The target was the molybdopterin synthase sulfur carrier subunit from Effusibacillus.

Target sequence: MMVSVLSYIPWLQQVNGEYQVDEGTTVYDLLHLVQEQHELDLQWDRDALVGINNRIAKATDILQASDQVVIMMPLNGG

Starting nanobody, numbered sequentially along the chain: QVQLQESGGGLVQAGGSLRLSCAASEHTDDVNATGWFRQAPGKEREFVAAIRLSDDRIYYADSVKGRFTISRDNAKRTQYLQMSSLKPEDTAVYYCAAILTVVDYGRFRISYYWGQGTQVTVSS

A model of the two together, with the target as the first chain:
Amino acid sequence: MMVSVLSYIPWLQQVNGEYQVDEGTTVYDLLHLVQEQHELDLQWDRDALVGINNRIAKATDILQASDQVVIMMPLNGG
Amino acid sequence: QVQLQESGGGLVQAGGSLRLSCAASEHTDDVNATGWFRQAPGKEREFVAAIRLSDDRIYYADSVKGRFTISRDNAKRTQYLQMSSLKPEDTAVYYCAAILTVVDYGRFRISYYWGQGTQVTVSS
Repeated sequence: MMVSVLSYIPWLQQVNGEYQVDEGTTVYDLLHLVQEQHELDLQWDRDALVGINNRIAKATDILQASDQVVIMMPLNGG
Repeated sequence: QVQLQESGGGLVQAGGSLRLSCAASEHTDDVNATGWFRQAPGKEREFVAAIRLSDDRIYYADSVKGRFTISRDNAKRTQYLQMSSLKPEDTAVYYCAAILTVVDYGRFRISYYWGQGTQVTVSS
């Protein structure tokens, strides 16, 4: 199934695009795929806040076909 | 309602230097990052530099690394962009920006606060 990634982090725009993933793929799994594909040295819990469409996502949330995974600046104090 | 005001733009010869300033109308403790973008005629606005406020990590676009330095003075609510070794391709309107993620009841939105811009022109 296909999902999309959209980063709102100005220095992390190379991750934007579509990703082919298996059914049952979690947000956590997708973030690690993205990190590997782009050879990024990120600490996702420090460096990003993640949503699905317009809602904040949990790392354990299961992706659905055509989901847009949004990467944002982390919340202060987080 | 933070308002940002840029200053320090101007005309400079290639190889020269300029320092841009951006003053904020109020303290921005809830902003996630502050920084600079630029827009040349007929091009999209592009990222230049930013400071992540949670840990003061600094990020630069590849085209400016080693030539530009971003800094801030929190007591004055001001950030600075020191530009050195300027090239004609650095010619653009430079915008100060603040970036905020807002979350209500598990929903989110991204807010950008933009200044009005300051022109930098680099002649050969």

All structures and effects described here are a model's predictions, plausible but never measured.

## Variant 1: Y105F and I110T

Both replacements lay in CDR3 of the starting nanobody, the initial reference, which the model could not place reliably on the target. Predicted affinity stayed about level, and the reference was kept. T110 hydrogen-bonded to the backbone of target Y8, while F105 found no consistent partner.

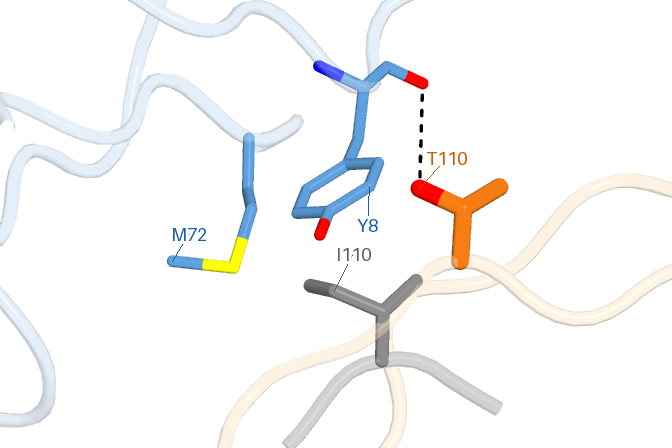
I110T near target Y8 and M72, with the old side chain gray, the new one orange and target residues blue. Dashes in these pictures mark polar contacts in a single prediction; the discussion ignores those that don't recur across predictions.

## Variant 2: T101A

This replacement trimmed a CDR3 threonine whose contacts were still unknown. The variant was less likely to bind, by the model. Its position remained uncertain, leaving no contacts to explain why.

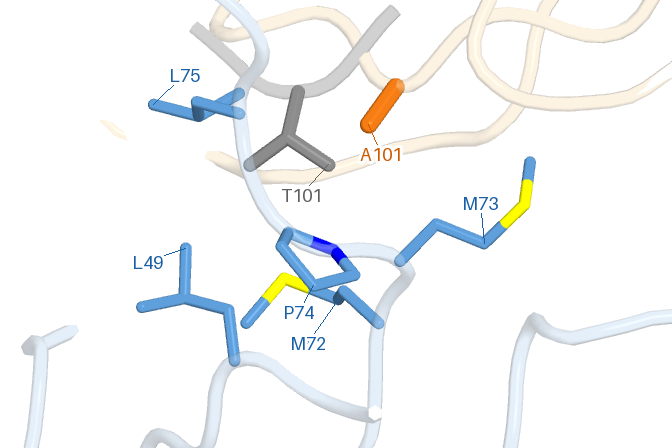
T101A beside target M72, M73 and L75.

## Variant 3: L53G and R107G

Glycine replaced a CDR2 leucine and a CDR3 arginine, neither with established contacts. Predicted affinity rose, and this variant became the reference. The nanobody now had a defined pose, with G107 grazing target N54, R55 and I56, and G53 making no steady contact. Less bulk or greater backbone freedom may have let the loops settle, though neither replacement was tested alone.

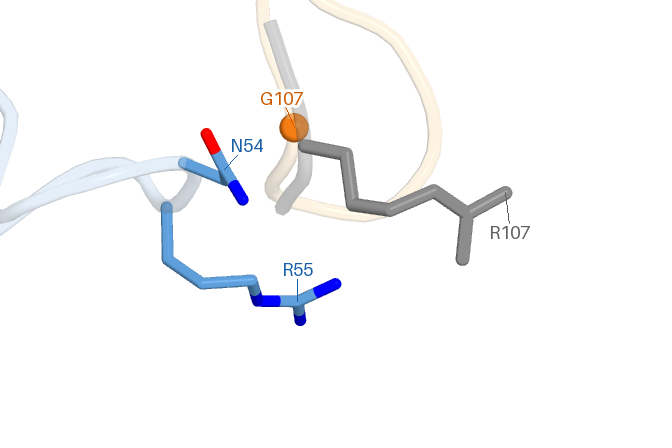
R107G next to target N54 and R55.

## Variant 4: D30R and Y59T

In the reference, D30 of CDR1 brushed target N76, and Y59 of CDR2 rested against target W11. Replacing both was expected to hurt badly. No reliable pose survived, perhaps because of the lost aromatic packing, the reversed charge, or both.

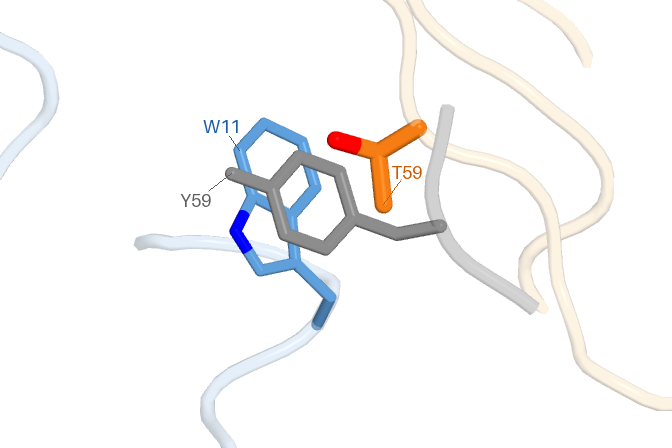
Y59T beside target W11.

## Variant 5: R57K and V103G

R57 in CDR2 lightly touched target D41, while V103 in CDR3 lay against target I56 and L75. Predicted affinity fell. K57 had no steady partner, and G103 only skimmed L75. Binder G106 also lost its backbone hydrogen bond to target I56, and binder F108 its packing on target N53, suggesting that the valine had helped brace CDR3.

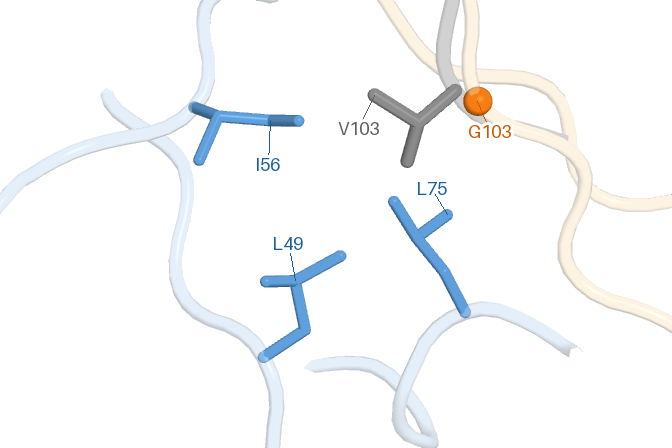
V103G among target L49, I56 and L75.

## Variant 6: G106S

G106 in CDR3 formed a backbone-to-backbone hydrogen bond with target I56. Serine there was expected to hurt. The bond disappeared, leaving a faint contact with target N54. Binder I99 gained packing on target M73, but binder R52 left target W11 and M73, and binder Y112 lost its hydrogen bond to target Y8. The loop probably needed a backbone shape or close approach best suited to glycine.

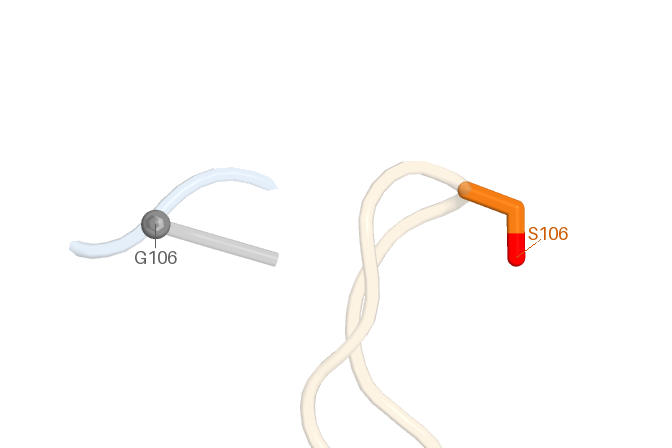
G106S, with the old binder laid onto the new pose and no target residue close enough to draw.

## Variant 7: N32M and T101V

N32 in CDR1 lay against target M73 and hydrogen-bonded to the backbone of P74; binder T101 contacted target M72 and L75. By the model, binding became less likely. M32 reached target Y8, M72 and M73 but lacked the hydrogen bond. V101 kept only L75, which binder V103 lost. Added packing, including binder A33 on target P10, apparently could not compensate.

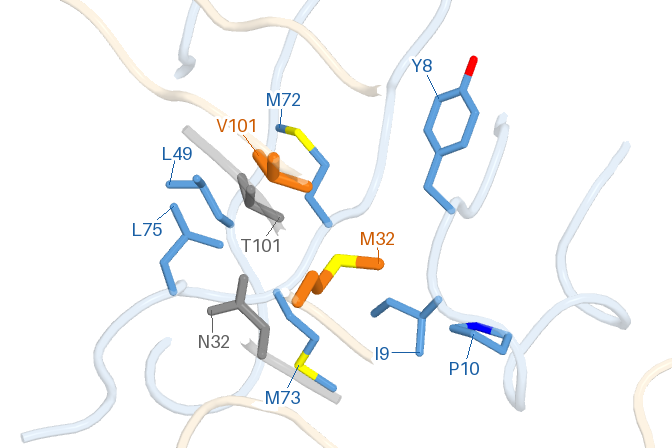
N32M and T101V near target Y8, M72, M73 and L75.

## Variant 8: R52H and F108S

R52 in CDR2 packed against target W11 and M73 and formed a salt bridge with D47. F108 in CDR3 nestled among target N53, N54, R55, I56, V70 and M72. Predicted affinity fell steeply, and the pose became uncertain. Histidine lacks arginine's reach and dependable charge, and serine cannot fill a phenyl ring's space, so either could have been responsible.

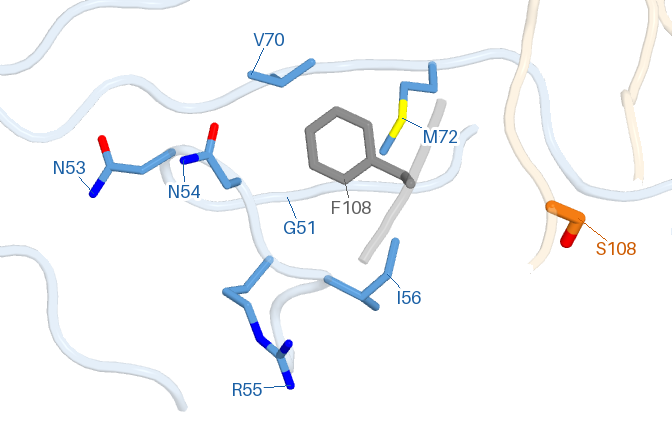
F108S, laid onto the earlier pose, among target N53, I56, V70 and M72.

## Variant 9: Y59L and F108A

These replacements removed two binder rings, one from target W11 and one from the patch around target I56 and V70. The variant was far less likely to bind, by the model, and could not be placed reliably. Smaller hydrophobic side chains seemed inadequate at one or both sites.

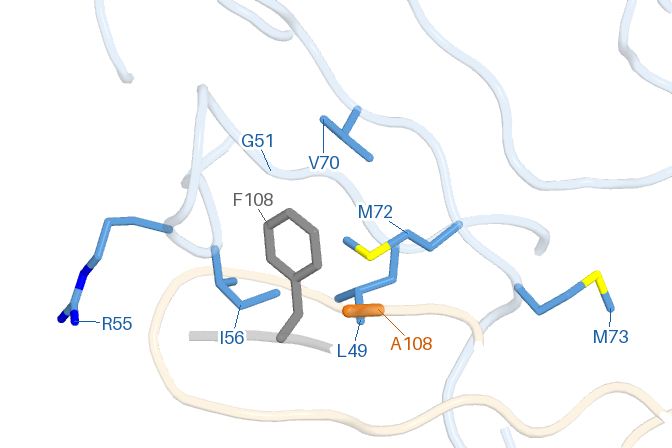
F108A, laid onto the earlier pose, near target I56, V70 and M72.

## Variant 10: N32W

Tryptophan alone replaced the asparagine that contacted target M73 and P74. A large fall in predicted affinity followed. No dependable pose remained; the indole was probably too bulky to reproduce the small amide's fit and hydrogen bond.

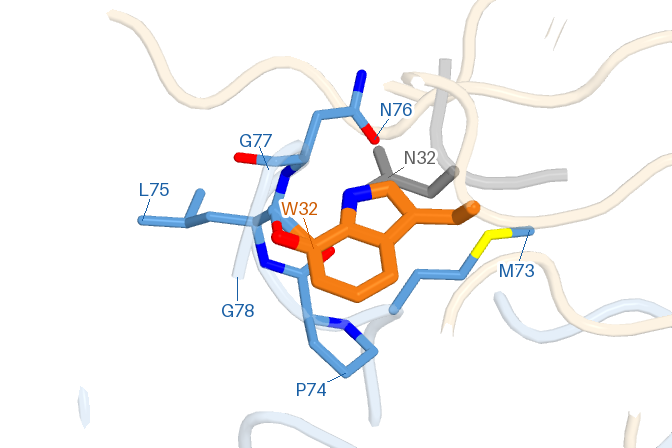
N32W alongside target M73, P74, L75 and N76.

## Variant 11: N32I and V103W

Isoleucine replaced the same asparagine, and tryptophan replaced the valine lying on target I56 and L75. The pair was expected to hurt severely, and the pose was again unresolved. Isoleucine's side chain cannot hydrogen-bond to target P74, and tryptophan may have crowded CDR3.

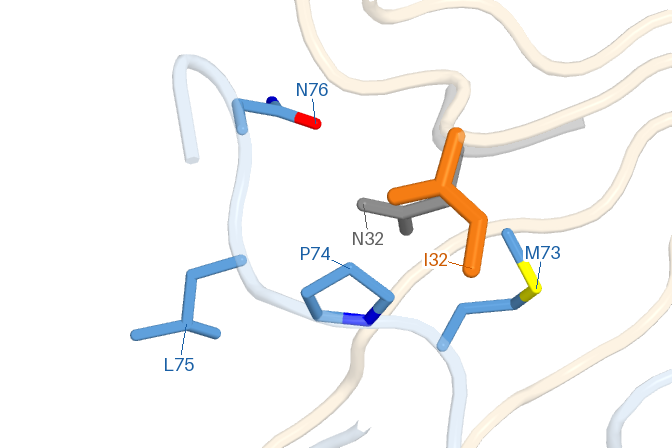
N32I, laid onto the earlier pose, near target M73 and P74.

## Variant 12: T101V and Y105D

Binder T101 sat against target M72 and L75, whereas Y105 had no consistent contact. Together the replacements were expected to help, and the variant became the reference. V101 kept both neighbours, D105 made a backbone hydrogen bond with target R55, and binder R52 gained packing on target P74. Valine plausibly suited the nonpolar patch and aspartate the nearby positive charge, but their contributions were not separated.

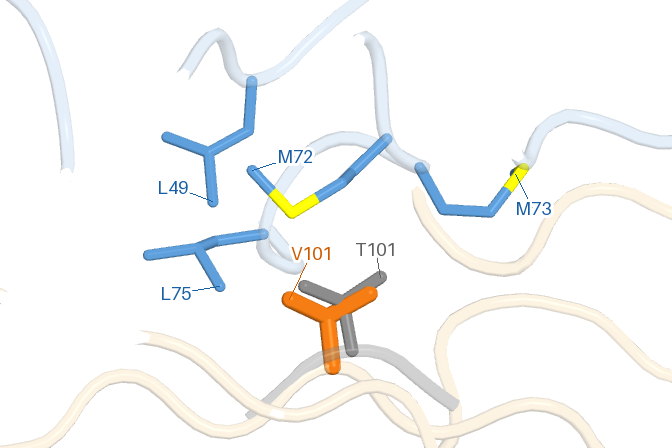
T101V amid target L49, M72, M73 and L75.

## Variant 13: A50I and G106L

A50 in CDR2 touched target W11, and binder G106 held the backbone bond to target I56. Predicted affinity dropped sharply. I50 still met W11, but binder R52 no longer did, and L106 merely brushed target N54 and R55. As with serine, a side chain at 106 seemed to prevent the backbone pairing.

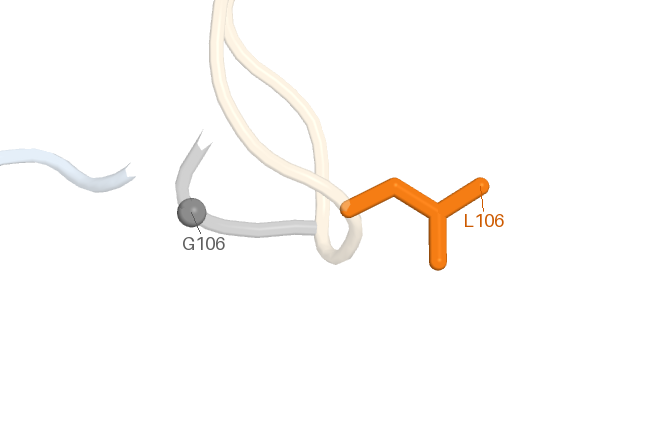
G106L, with the old binder laid onto the new pose and no target residue within drawing range.

## Variant 14: D29G and G106I

D29 in CDR1 grazed target N76, while binder G106 paired with target I56. The model made this variant much less likely to bind. G29 kept its light contact, but I106 lost the pairing and binder D105 its bond to target R55, making position 106 the likelier cause.

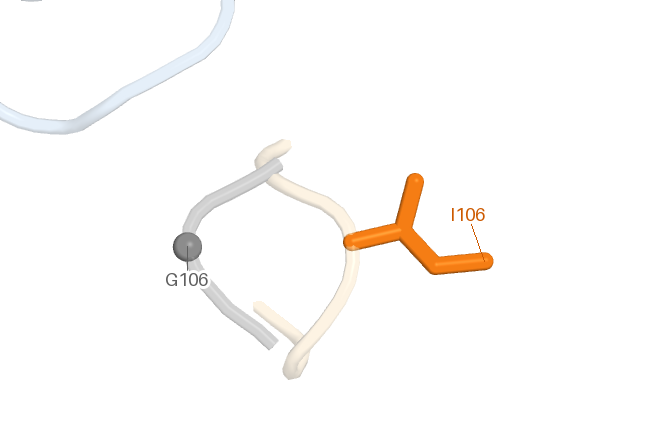
G106I, with the old binder laid onto the new pose and no target residue near enough to show.

## Variant 15: V31F

V31 in CDR1 made a backbone hydrogen bond with target N76. With phenylalanine there, predicted affinity rose, and the variant became the reference. F31 kept that bond and added no packing on the target, so the contacts did not explain the gain.

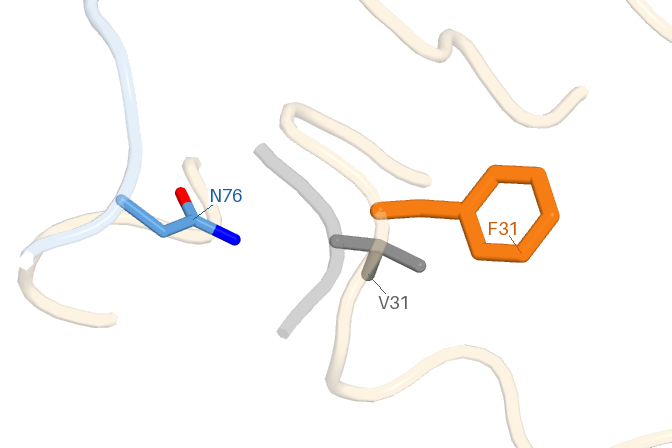
V31F beside target N76.

## Variant 16: G53I and Y59R

Binder G53 lightly touched target N76, and binder Y59 lay against target W11. These replacements were expected to hurt greatly. The model no longer settled on a pose, possibly because bulk had returned to position 53 or the ring had left position 59.

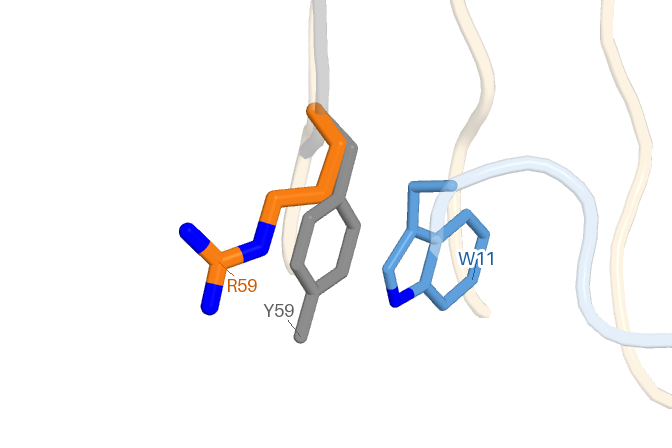
Y59R, laid onto the earlier pose, next to target W11.

## Variant 17: D30S

Binder D30 by now formed a backbone hydrogen bond with target N76. Serine lowered predicted affinity. S30 only skimmed N76, which bonded to binder D29 instead, and binder V101 slipped off target L75. The aspartate may have helped keep CDR1 aligned.

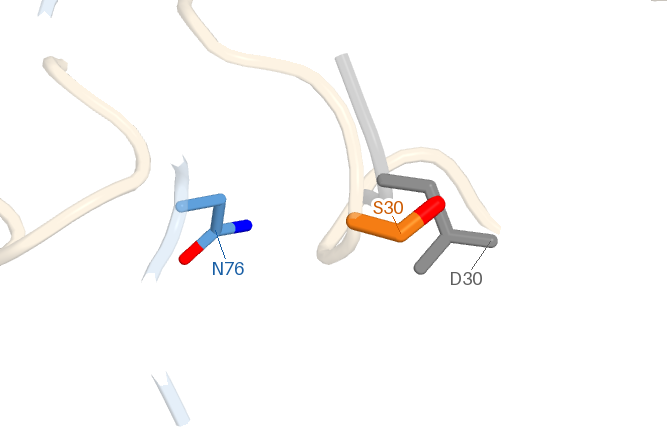
D30S near target N76.

## Variant 18: A50L and Y59G

Binder A50 and Y59 both rested on target W11. The variant was less likely to bind, by the model. L50 reached target P10 and W11, but G59 scarcely met W11. Binder R52 lost W11, binder I99 lost P10, and the bond to target N76 shifted from binder F31 to D29. Leucine perhaps made up only partly for the missing ring.

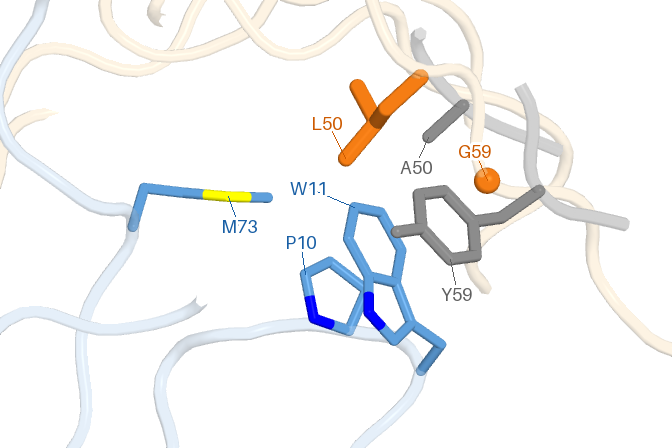
A50L and Y59G around target P10, W11 and M73.

## The resulting design

Variant 15, carrying V31F, L53G, T101V, Y105D and R107G, was the best overall. Its predicted affinity was far above that of the start, though its modelled interface was only moderately certain.

Final sequence: QVQLQESGGGLVQAGGSLRLSCAASEHTDDFNATGWFRQAPGKEREFVAAIRGSDDRIYYADSVKGRFTISRDNAKRTQYLQMSSLKPEDTAVYYCAAILVVVDDGGFRISYYWGQGTQVTVSS

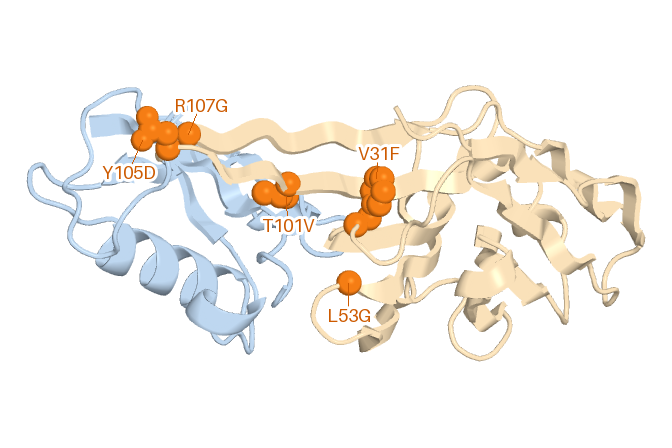
The final complex, with the target pale blue, the binder pale orange and side chains differing from the start as orange spheres.

## What the predictions favored

The predictions favored hydrophobic packing framed by backbone hydrogen bonds. Target P10 and W11 were covered by the binder's framework F37 and F47, a small A50, an aromatic Y59 and I99. Binder R52 added a long, positive side chain that lay on W11 and paired with target D47. In CDR3, valines at 101 and 103 suited the surface around target L75, F108 filled the patch by target I56, V70 and M72, and I110 and Y112 covered target Y8.

Polar contacts favored glycine at binder 106 for pairing with target I56, aspartate at 105 near target R55, asparagine at 32 for target P74, and D30 and F31 along target N76.

The clearest things to avoid were a side chain at 106 and a larger hydrophobic residue at 32. Removing the rings at 59 or 108, or restoring bulk at 53, also accompanied predicted losses, although always alongside another replacement.